Side-chain replacements in a nanobody against a thioredoxin domain-containing protein

The target was a thioredoxin domain-containing protein from Alphaproteobacteria.

Target sequence: MLKRFTAIFVFILATVGLSTNAQARSDEIYGFMSWDAAAVQAAIVNGEQVVVNVWAEWCPSCRAQRKTLHAVLQQNPDAYADVKVFAINIDDRPRPQQVGSHRISGSAARTTLIFFNGGVEVAVYGGQQAGQIADLLSF

Starting nanobody, numbered sequentially along the chain: EVQLVESGGGLVQAGESLRLSCAASGSDSSDMTFGWYRQPPGKQREGVAAIYASGVEGYAESVKGRFAISKANAKNTVYLQMNSLRPEDTAVYYCKVYVDGRLYWGQGTQVTVSS

A model of the two together, with the target as the first chain:
Amino acid sequence: MLKRFTAIFVFILATVGLSTNAQARSDEIYGFMSWDAAAVQAAIVNGEQVVVNVWAEWCPSCRAQRKTLHAVLQQNPDAYADVKVFAINIDDRPRPQQVGSHRISGSAARTTLIFFNGGVEVAVYGGQQAGQIADLLSF
Amino acid sequence: EVQLVESGGGLVQAGESLRLSCAASGSDSSDMTFGWYRQPPGKQREGVAAIYASGVEGYAESVKGRFAISKANAKNTVYLQMNSLRPEDTAVYYCKVYVDGRLYWGQGTQVTVSS
Repeated sequence: MLKRFTAIFVFILATVGLSTNAQARSDEIYGFMSWDAAAVQAAIVNGEQVVVNVWAEWCPSCRAQRKTLHAVLQQNPDAYADVKVFAINIDDRPRPQQVGSHRISGSAARTTLIFFNGGVEVAVYGGQQAGQIADLLSF
Repeated sequence: EVQLVESGGGLVQAGESLRLSCAASGSDSSDMTFGWYRQPPGKQREGVAAIYASGVEGYAESVKGRFAISKANAKNTVYLQMNSLRPEDTAVYYCKVYVDGRLYWGQGTQVTVSS
């Protein structure tokens, strides 16, 4: 009786642990969501707080921008619990050509954050300091 | 305690312009983020425009190209220039300010655009 229950619990726990969304974790070290046009549009229409990150893996300033964004979100996770972060890798095919009013025009569009707060959209390009990102999330 | 005074609302015809003002008082900080929100009749309050402490501006899609936000830091005052007004721009407009880690709202000013 004891051996049978122990084997079942160990196997079930290991199987459940291995079946979690491993692809999302391996592709997004900061847990940013994969691009989903319908999900982004719905969130914007609902007035939710959305951040869209345009990046490339080969882009050092992109990696720095993503690290800073993640660090800001982690400084106050309860305050930012409802912030939805989506990522667009410019090397992905297909990729969106536009987000809100901002064009995604190839490699020049990288290192970009697009903020949607209550339906207000703003884009910032290049690296930002943590305080600037926190300010953009305050509204 | 920060206080906000909005002005510049009124009744105008479609295609005309208005300029809203919002003056913030009661803070020594010059690092203010300003925004304009509006509540159309029977709808939820929605964002219109923001100008951040850095000077970066943001707009709702429906007003982009028609409205312009600006600020006079020496006066702690934000402006909303509203051009090419449409009947759907009819709403109560609220100033919103983020300063010293806190959010403040104005009392609202009515804008009515007749066709």

However plausible they look, the structures and binding effects described here were computed, not measured.

1. Lysine in place of the binder's Gly35, tyrosine in place of Ala53 and arginine in place of Ser54 left the predicted hold on the target far looser than that of the starting design, which remained the reference. Gly35 in CDR1 had lain at the edge of the target's Phe139. In CDR2, the backbone of Ala53 had formed a hydrogen bond to the target's Asp135, which Ser54 only grazed. The mutant could not be placed on the target with confidence. Three long or bulky side chains may have crowded the interface, but none could be blamed individually.

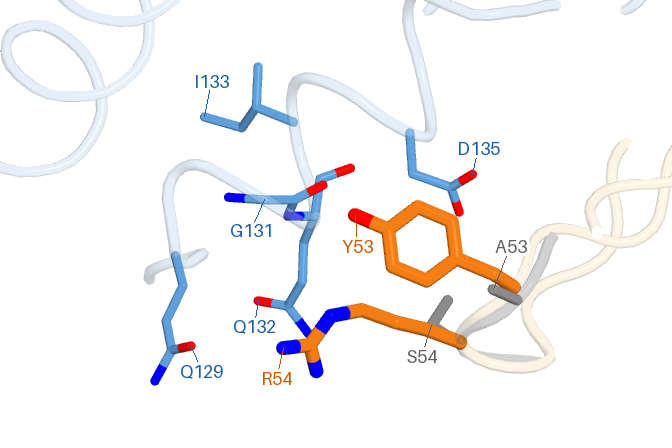
Tyrosine in place of Ala53 and arginine in place of Ser54 are overlaid on the reference pose near the target's Gln132 and Asp135, with old side chains gray, new ones orange and target residues blue. The close-ups each come from a single predicted structure, whose polar contacts are dashed; the text goes by what most predictions agree on, which may be fewer bonds.

2. Once leucine was introduced in place of the binder's Gly58, the modelled interaction weakened sharply, and the replacement was dropped. This CDR2 glycine had rested lightly against the target strand from Val120 to Val122, while the binder's neighbouring Tyr59 formed a backbone-to-backbone hydrogen bond with Glu121 of that strand. No reliable pose emerged with leucine. The two backbones probably ran too close together to admit its side chain.

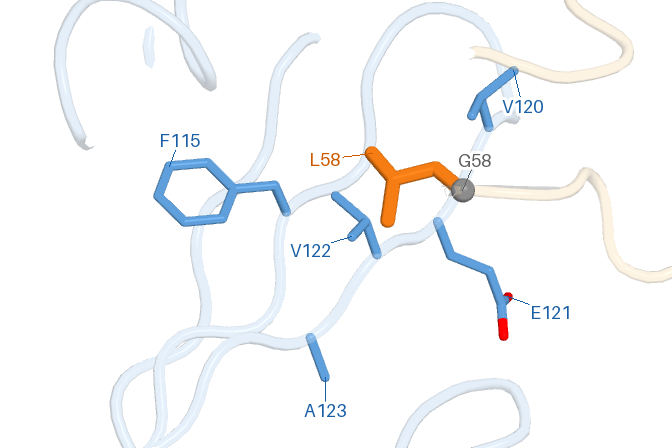
Leucine in place of Gly58 is overlaid on the reference pose beside the target's Val120, Glu121 and Val122.

3. According to the prediction, threonine in place of Tyr52, tyrosine in place of Gly58 and lysine in place of Tyr59 made the binder much worse at holding the target, and none was kept. Tyr52 in CDR2 had lain against the target's Val122, Asp135, Leu136 and Phe139, bridging a strand and a helix. The mutant's position was uncertain. Losing that ring and filling position 58 were both plausible causes, whereas the backbone bond from position 59 to the target's Glu121 did not in principle require tyrosine.

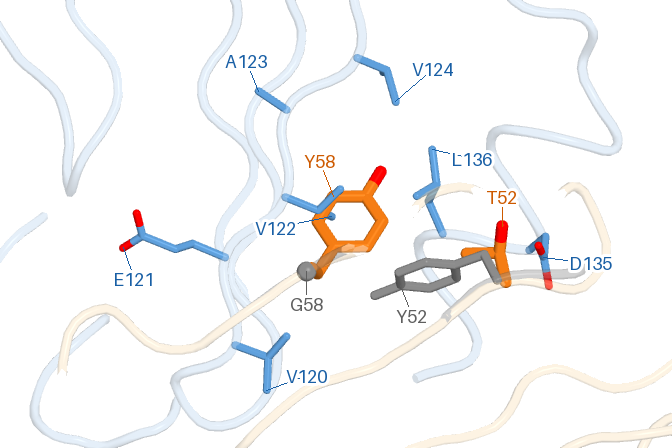
Threonine in place of Tyr52 and tyrosine in place of Gly58 are overlaid on the reference pose near the target's Val120, Val122, Asp135 and Leu136.

4. Glycine in place of the binder's Tyr52, with no other change, left the computed hold far looser, so the reference stood. The replacement removed the whole side chain that had covered the target's Val122, Asp135, Leu136 and Phe139, and no dependable complex was found. This largely nonpolar patch probably needed the broad aromatic surface, although glycine may also have made the loop too flexible.

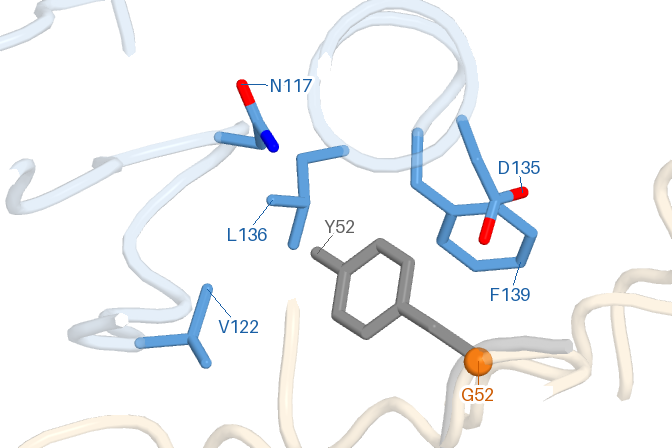
Glycine in place of Tyr52 is overlaid on the reference pose among the target's Asn117, Val122, Asp135, Leu136 and Phe139.

5. With glutamate in place of the binder's Gly35, the predicted interaction weakened greatly, and the mutant was set aside. Glycine had only brushed the target's Phe139, and the glutamate mutant had no trustworthy placement. A carboxylate is costly to bury beside a phenyl ring, but the added bulk alone could have been the problem.

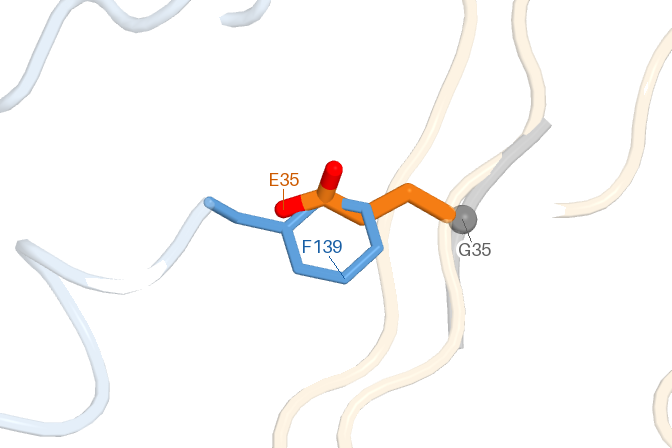
Glutamate in place of Gly35 is overlaid on the reference pose next to the target's Phe139.

6. Leucine in place of Gly35 was predicted to make the binder much worse at holding the target, and it too was discarded. The light contact with the target's Phe139 again gave way to an uncertain pose. Leucine ordinarily suits an aromatic neighbour, so its failure alongside glutamate pointed to size more than charge. Glycine apparently left the space that the target's ring needed.

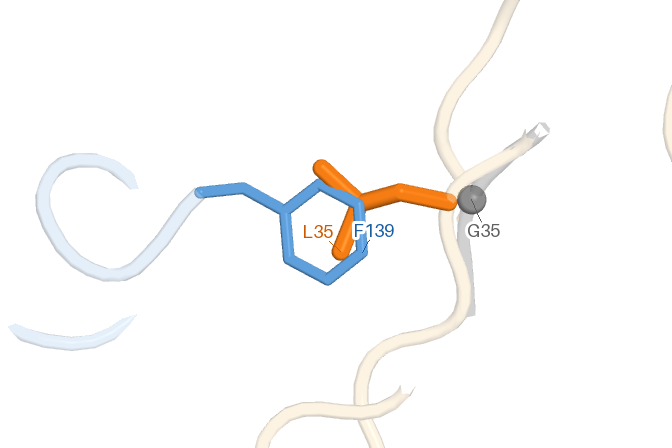
Leucine in place of Gly35 is overlaid on the reference pose next to the target's Phe139.

7. Lysine in place of the binder's Glu57, with histidines in place of Tyr98 and Leu103, left the predicted hold tighter, and this mutant became the reference. In CDR3, Tyr98 had lain against the target's Ser138 and Phe139, while His98 kept only the serine contact. As before, position 103 merely grazed that serine, and position 57 in CDR2 grazed the target's Val122. The binder's Val56 and Lys96 lost their respective contacts with the target's Val124 and Phe139, so the contacts did not explain the gain. Lysine may have suited a site bearing acidic residues, but no replacement was tested alone.

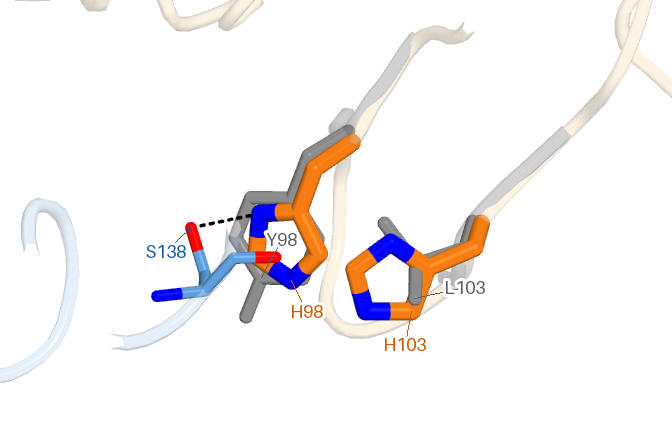
Histidines in place of Tyr98 and Leu103 are shown near the target's Ser138, with the previous binder overlaid on the new pose.

8. Once the binder carried leucine in place of Gly58, histidine in place of Tyr59 and tyrosine in place of His98, the computed interaction became far weaker than the new reference's, and all three were dropped. Positions 58 and 59 had met the target strand around Glu121, and His98 had rested on the target's Ser138. No convincing pose remained. Leucine at 58 had already been damaging alone, which made it the likeliest cause.

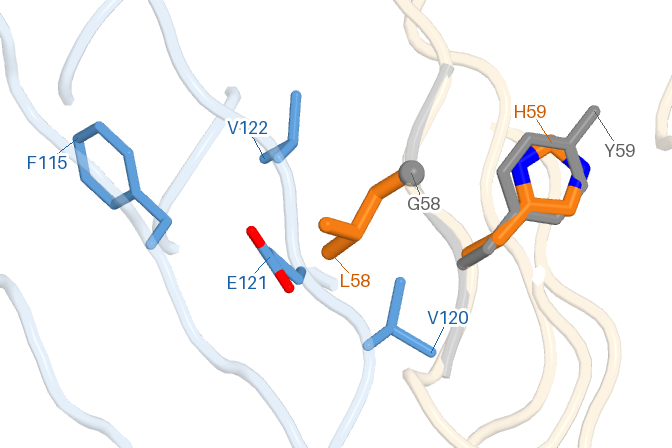
Leucine in place of Gly58 and histidine in place of Tyr59 are overlaid on the reference pose beside the target's Val120, Glu121 and Val122.

9. In the prediction, isoleucines in place of Ala50, Tyr52 and Gly58 made the binder far worse at holding the target, leaving the reference unchanged. Ala50 in CDR2 had sat against the target's Phe139, as had Tyr52, while Gly58 had skimmed the target strand. The mutant could not be positioned reliably. Although much of this surface was nonpolar, a branched side chain was probably the wrong shape to stand in for a methyl group, a flat ring or an empty space. The three effects could not be separated.

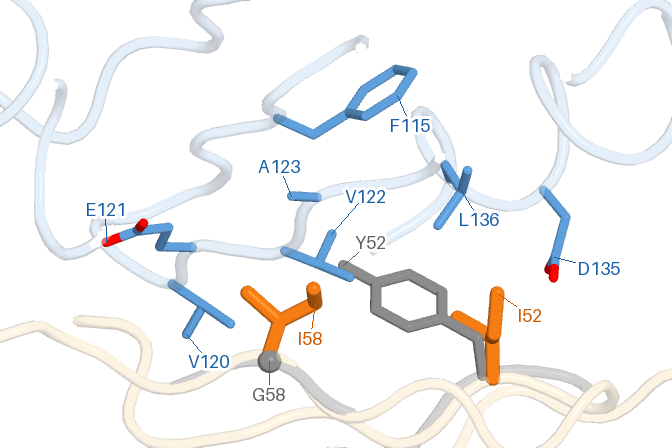
Isoleucines in place of Tyr52 and Gly58 are overlaid on the reference pose near the target's Val120, Val122, Asp135 and Leu136.

10. Lysine in place of the binder's Gly58 left the modelled hold much looser and was not retained. Glycine's light contact with the target's Val120, Glu121 and Val122 gave way to an unresolved pose. A flexible, charged side chain had now fared as poorly as nonpolar leucine, suggesting that the position lacked room for either, or needed a backbone shape that glycine adopts most easily.

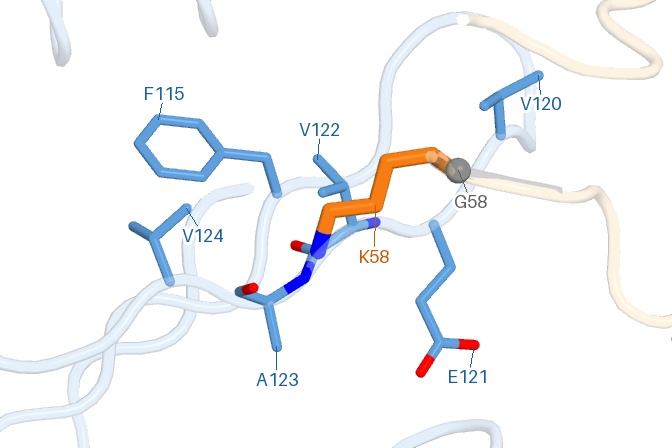
Lysine in place of Gly58 is overlaid on the reference pose beside the target's Phe115 and Val120 through Val124.

11. With asparagine in place of the binder's Tyr52, valine in place of Ala53 and leucine in place of His98, the predicted interaction weakened severely, and the reference stayed. The old residues had supplied the ring over the target's nonpolar patch, the backbone bond to its Asp135 and a contact with its Ser138. The new contacts could not be established. Asparagine can form hydrogen bonds but cannot cover a surface as tyrosine does, so the lost ring was a likely contributor.

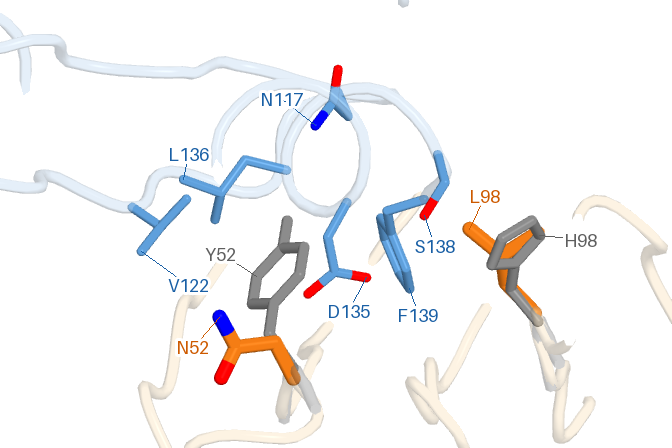
Asparagine in place of Tyr52 and leucine in place of His98 are overlaid on the reference pose near the target's Val122, Leu136, Ser138 and Phe139.

12. According to the prediction, isoleucine in place of Met32 and valine in place of Thr33 made the binder better at holding the target, and both CDR1 replacements entered the reference. Position 32 had no consistent target contact before or after. Thr33 had formed a hydrogen bond to the target's Asp135, whereas valine, similar in shape but lacking the hydroxyl, simply rested against it. The binder's Val56 also regained the target's Val124. The lost bond may have been worth little in competition with water, though the gain could equally have come from Ile32 shaping the loop.

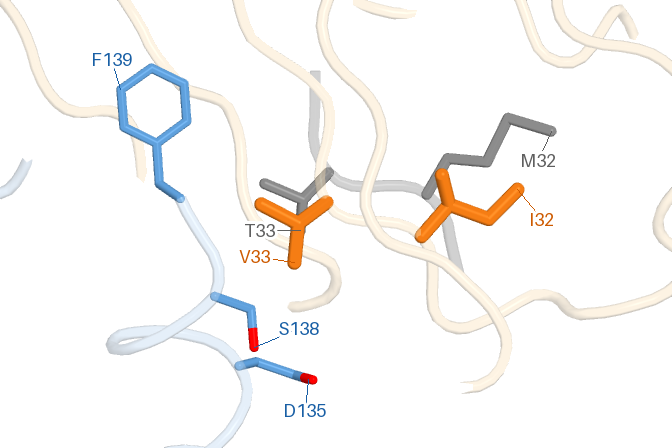
Isoleucine in place of Met32 and valine in place of Thr33 are shown with the target's Asp135, Ser138 and Phe139.

13. Methionine in place of the binder's Phe34 left the computed hold tighter, and the mutant became the reference. Both residues made only marginal contact with the target's Phe139, and the gains appeared elsewhere. The binder's framework Tyr37 now leaned on the target's Gly118 and formed a hydrogen bond to the backbone of its Phe139, while the binder's Tyr52 gained a hydrogen bond to the target's Asn117. This CDR1 position usually points into a nanobody's core, so the more pliable methionine probably acted indirectly, letting nearby residues settle against the target.

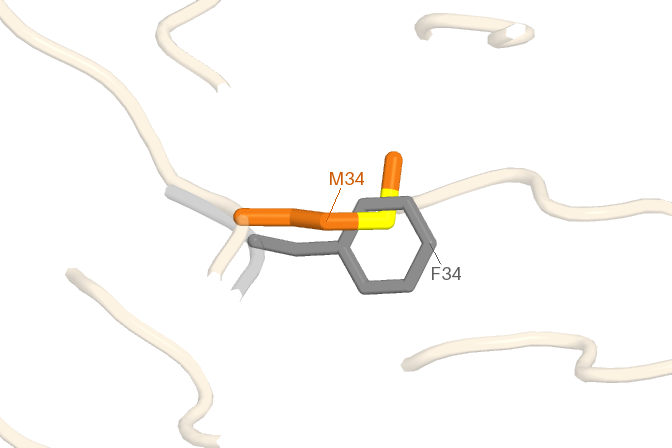
Methionine in place of Phe34 is shown with no target residue near enough to be drawn.

14. Once isoleucine was introduced in place of the binder's Val33, tyrosine in place of Gly35 and serine in place of Ala53, the modelled interaction weakened greatly, and none was carried forward. Val33 had by then rested on the target's Phe139, whereas Ile33 lay against its Asp135, to which Ser53 formed a hydrogen bond. Tyr35 bonded to the backbone of the target's Ser138, and the binder's His103 reached Phe139. However, the binder's Tyr37 lost its packing against Gly118 and Phe139 of the target, along with its hydrogen bond to the latter. Bulk at 35 had probably displaced the target's ring, at a cost the new contacts did not repay.

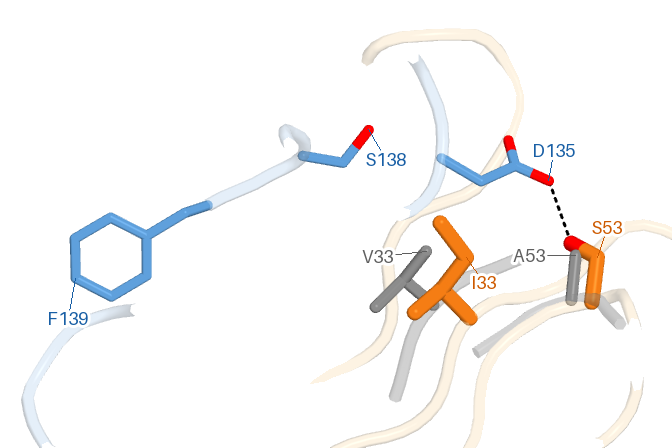
Isoleucine in place of Val33 and serine in place of Ala53 are shown with the target's Asp135, Ser138 and Phe139.

15. Proline in place of Gly35 was predicted to make the binder far worse at holding the target and was rejected. Proline pressed directly on the target's Phe139, which glycine had only brushed. In exchange, the binder's Val33 lost its contact with that residue, and Tyr37 lost both its hydrogen bond there and its contact with the target's Gly118. Even this compact side chain seemed to obstruct the seat of the ring, and proline may also have distorted the binder's backbone.

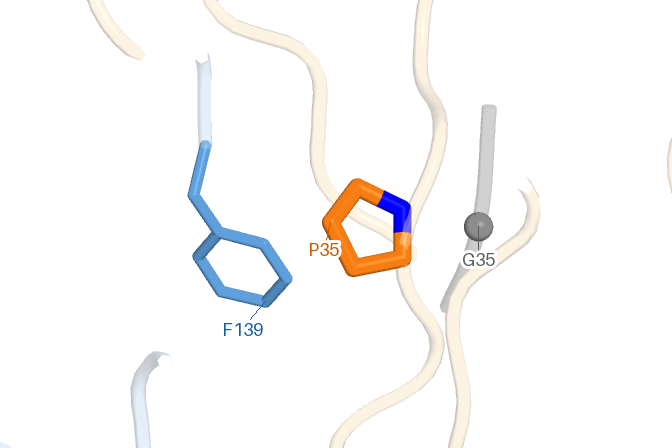
Proline in place of Gly35 is shown with the target's Phe139.

The best design overall was mutant 13, predicted to bind far better than the starting nanobody and with a confidently modelled interface. It carried Ile32, Val33, Met34, Lys57, His98 and His103.

Final sequence: EVQLVESGGGLVQAGESLRLSCAASGSDSSDIVMGWYRQPPGKQREGVAAIYASGVKGYAESVKGRFAISKANAKNTVYLQMNSLRPEDTAVYYCKVHVDGRHYWGQGTQVTVSS

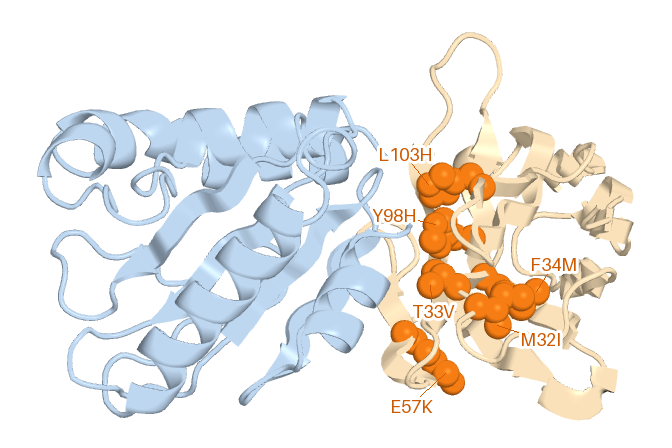
The whole final complex is shown with the target pale blue, the binder pale orange and the side chains that differ from the start as orange spheres.

The predictions favored a binder that enclosed the target's Phe139, using small nonpolar side chains at 33 and 50, tyrosines at 37 and 52, and Lys96. Tyr37 and Lys96 also formed hydrogen bonds to that phenylalanine's backbone. Tyr52 further covered the target's Val122, Asp135 and Leu136 and bonded to its Asn117. Backbone hydrogen bonds tied the binder's Gly47, Ala53 and Tyr59 to the target's Gly118, Asp135 and Glu121, respectively. Elsewhere, the binder's Lys64 met the target's Ser101, and both CDR3 histidines met its Ser138. Several of these roles rested on the modelled structure alone, and methionine at 34 was the only beneficial replacement tested by itself.

The predictions consistently disfavored replacing the binder's Tyr52 with a smaller, nonaromatic residue, and they disfavored every side chain tried at Gly35 or Gly58, whether charged, aliphatic or aromatic. They favored keeping that ring, leaving both glycine spaces unfilled, and making changes around and behind the central contacts.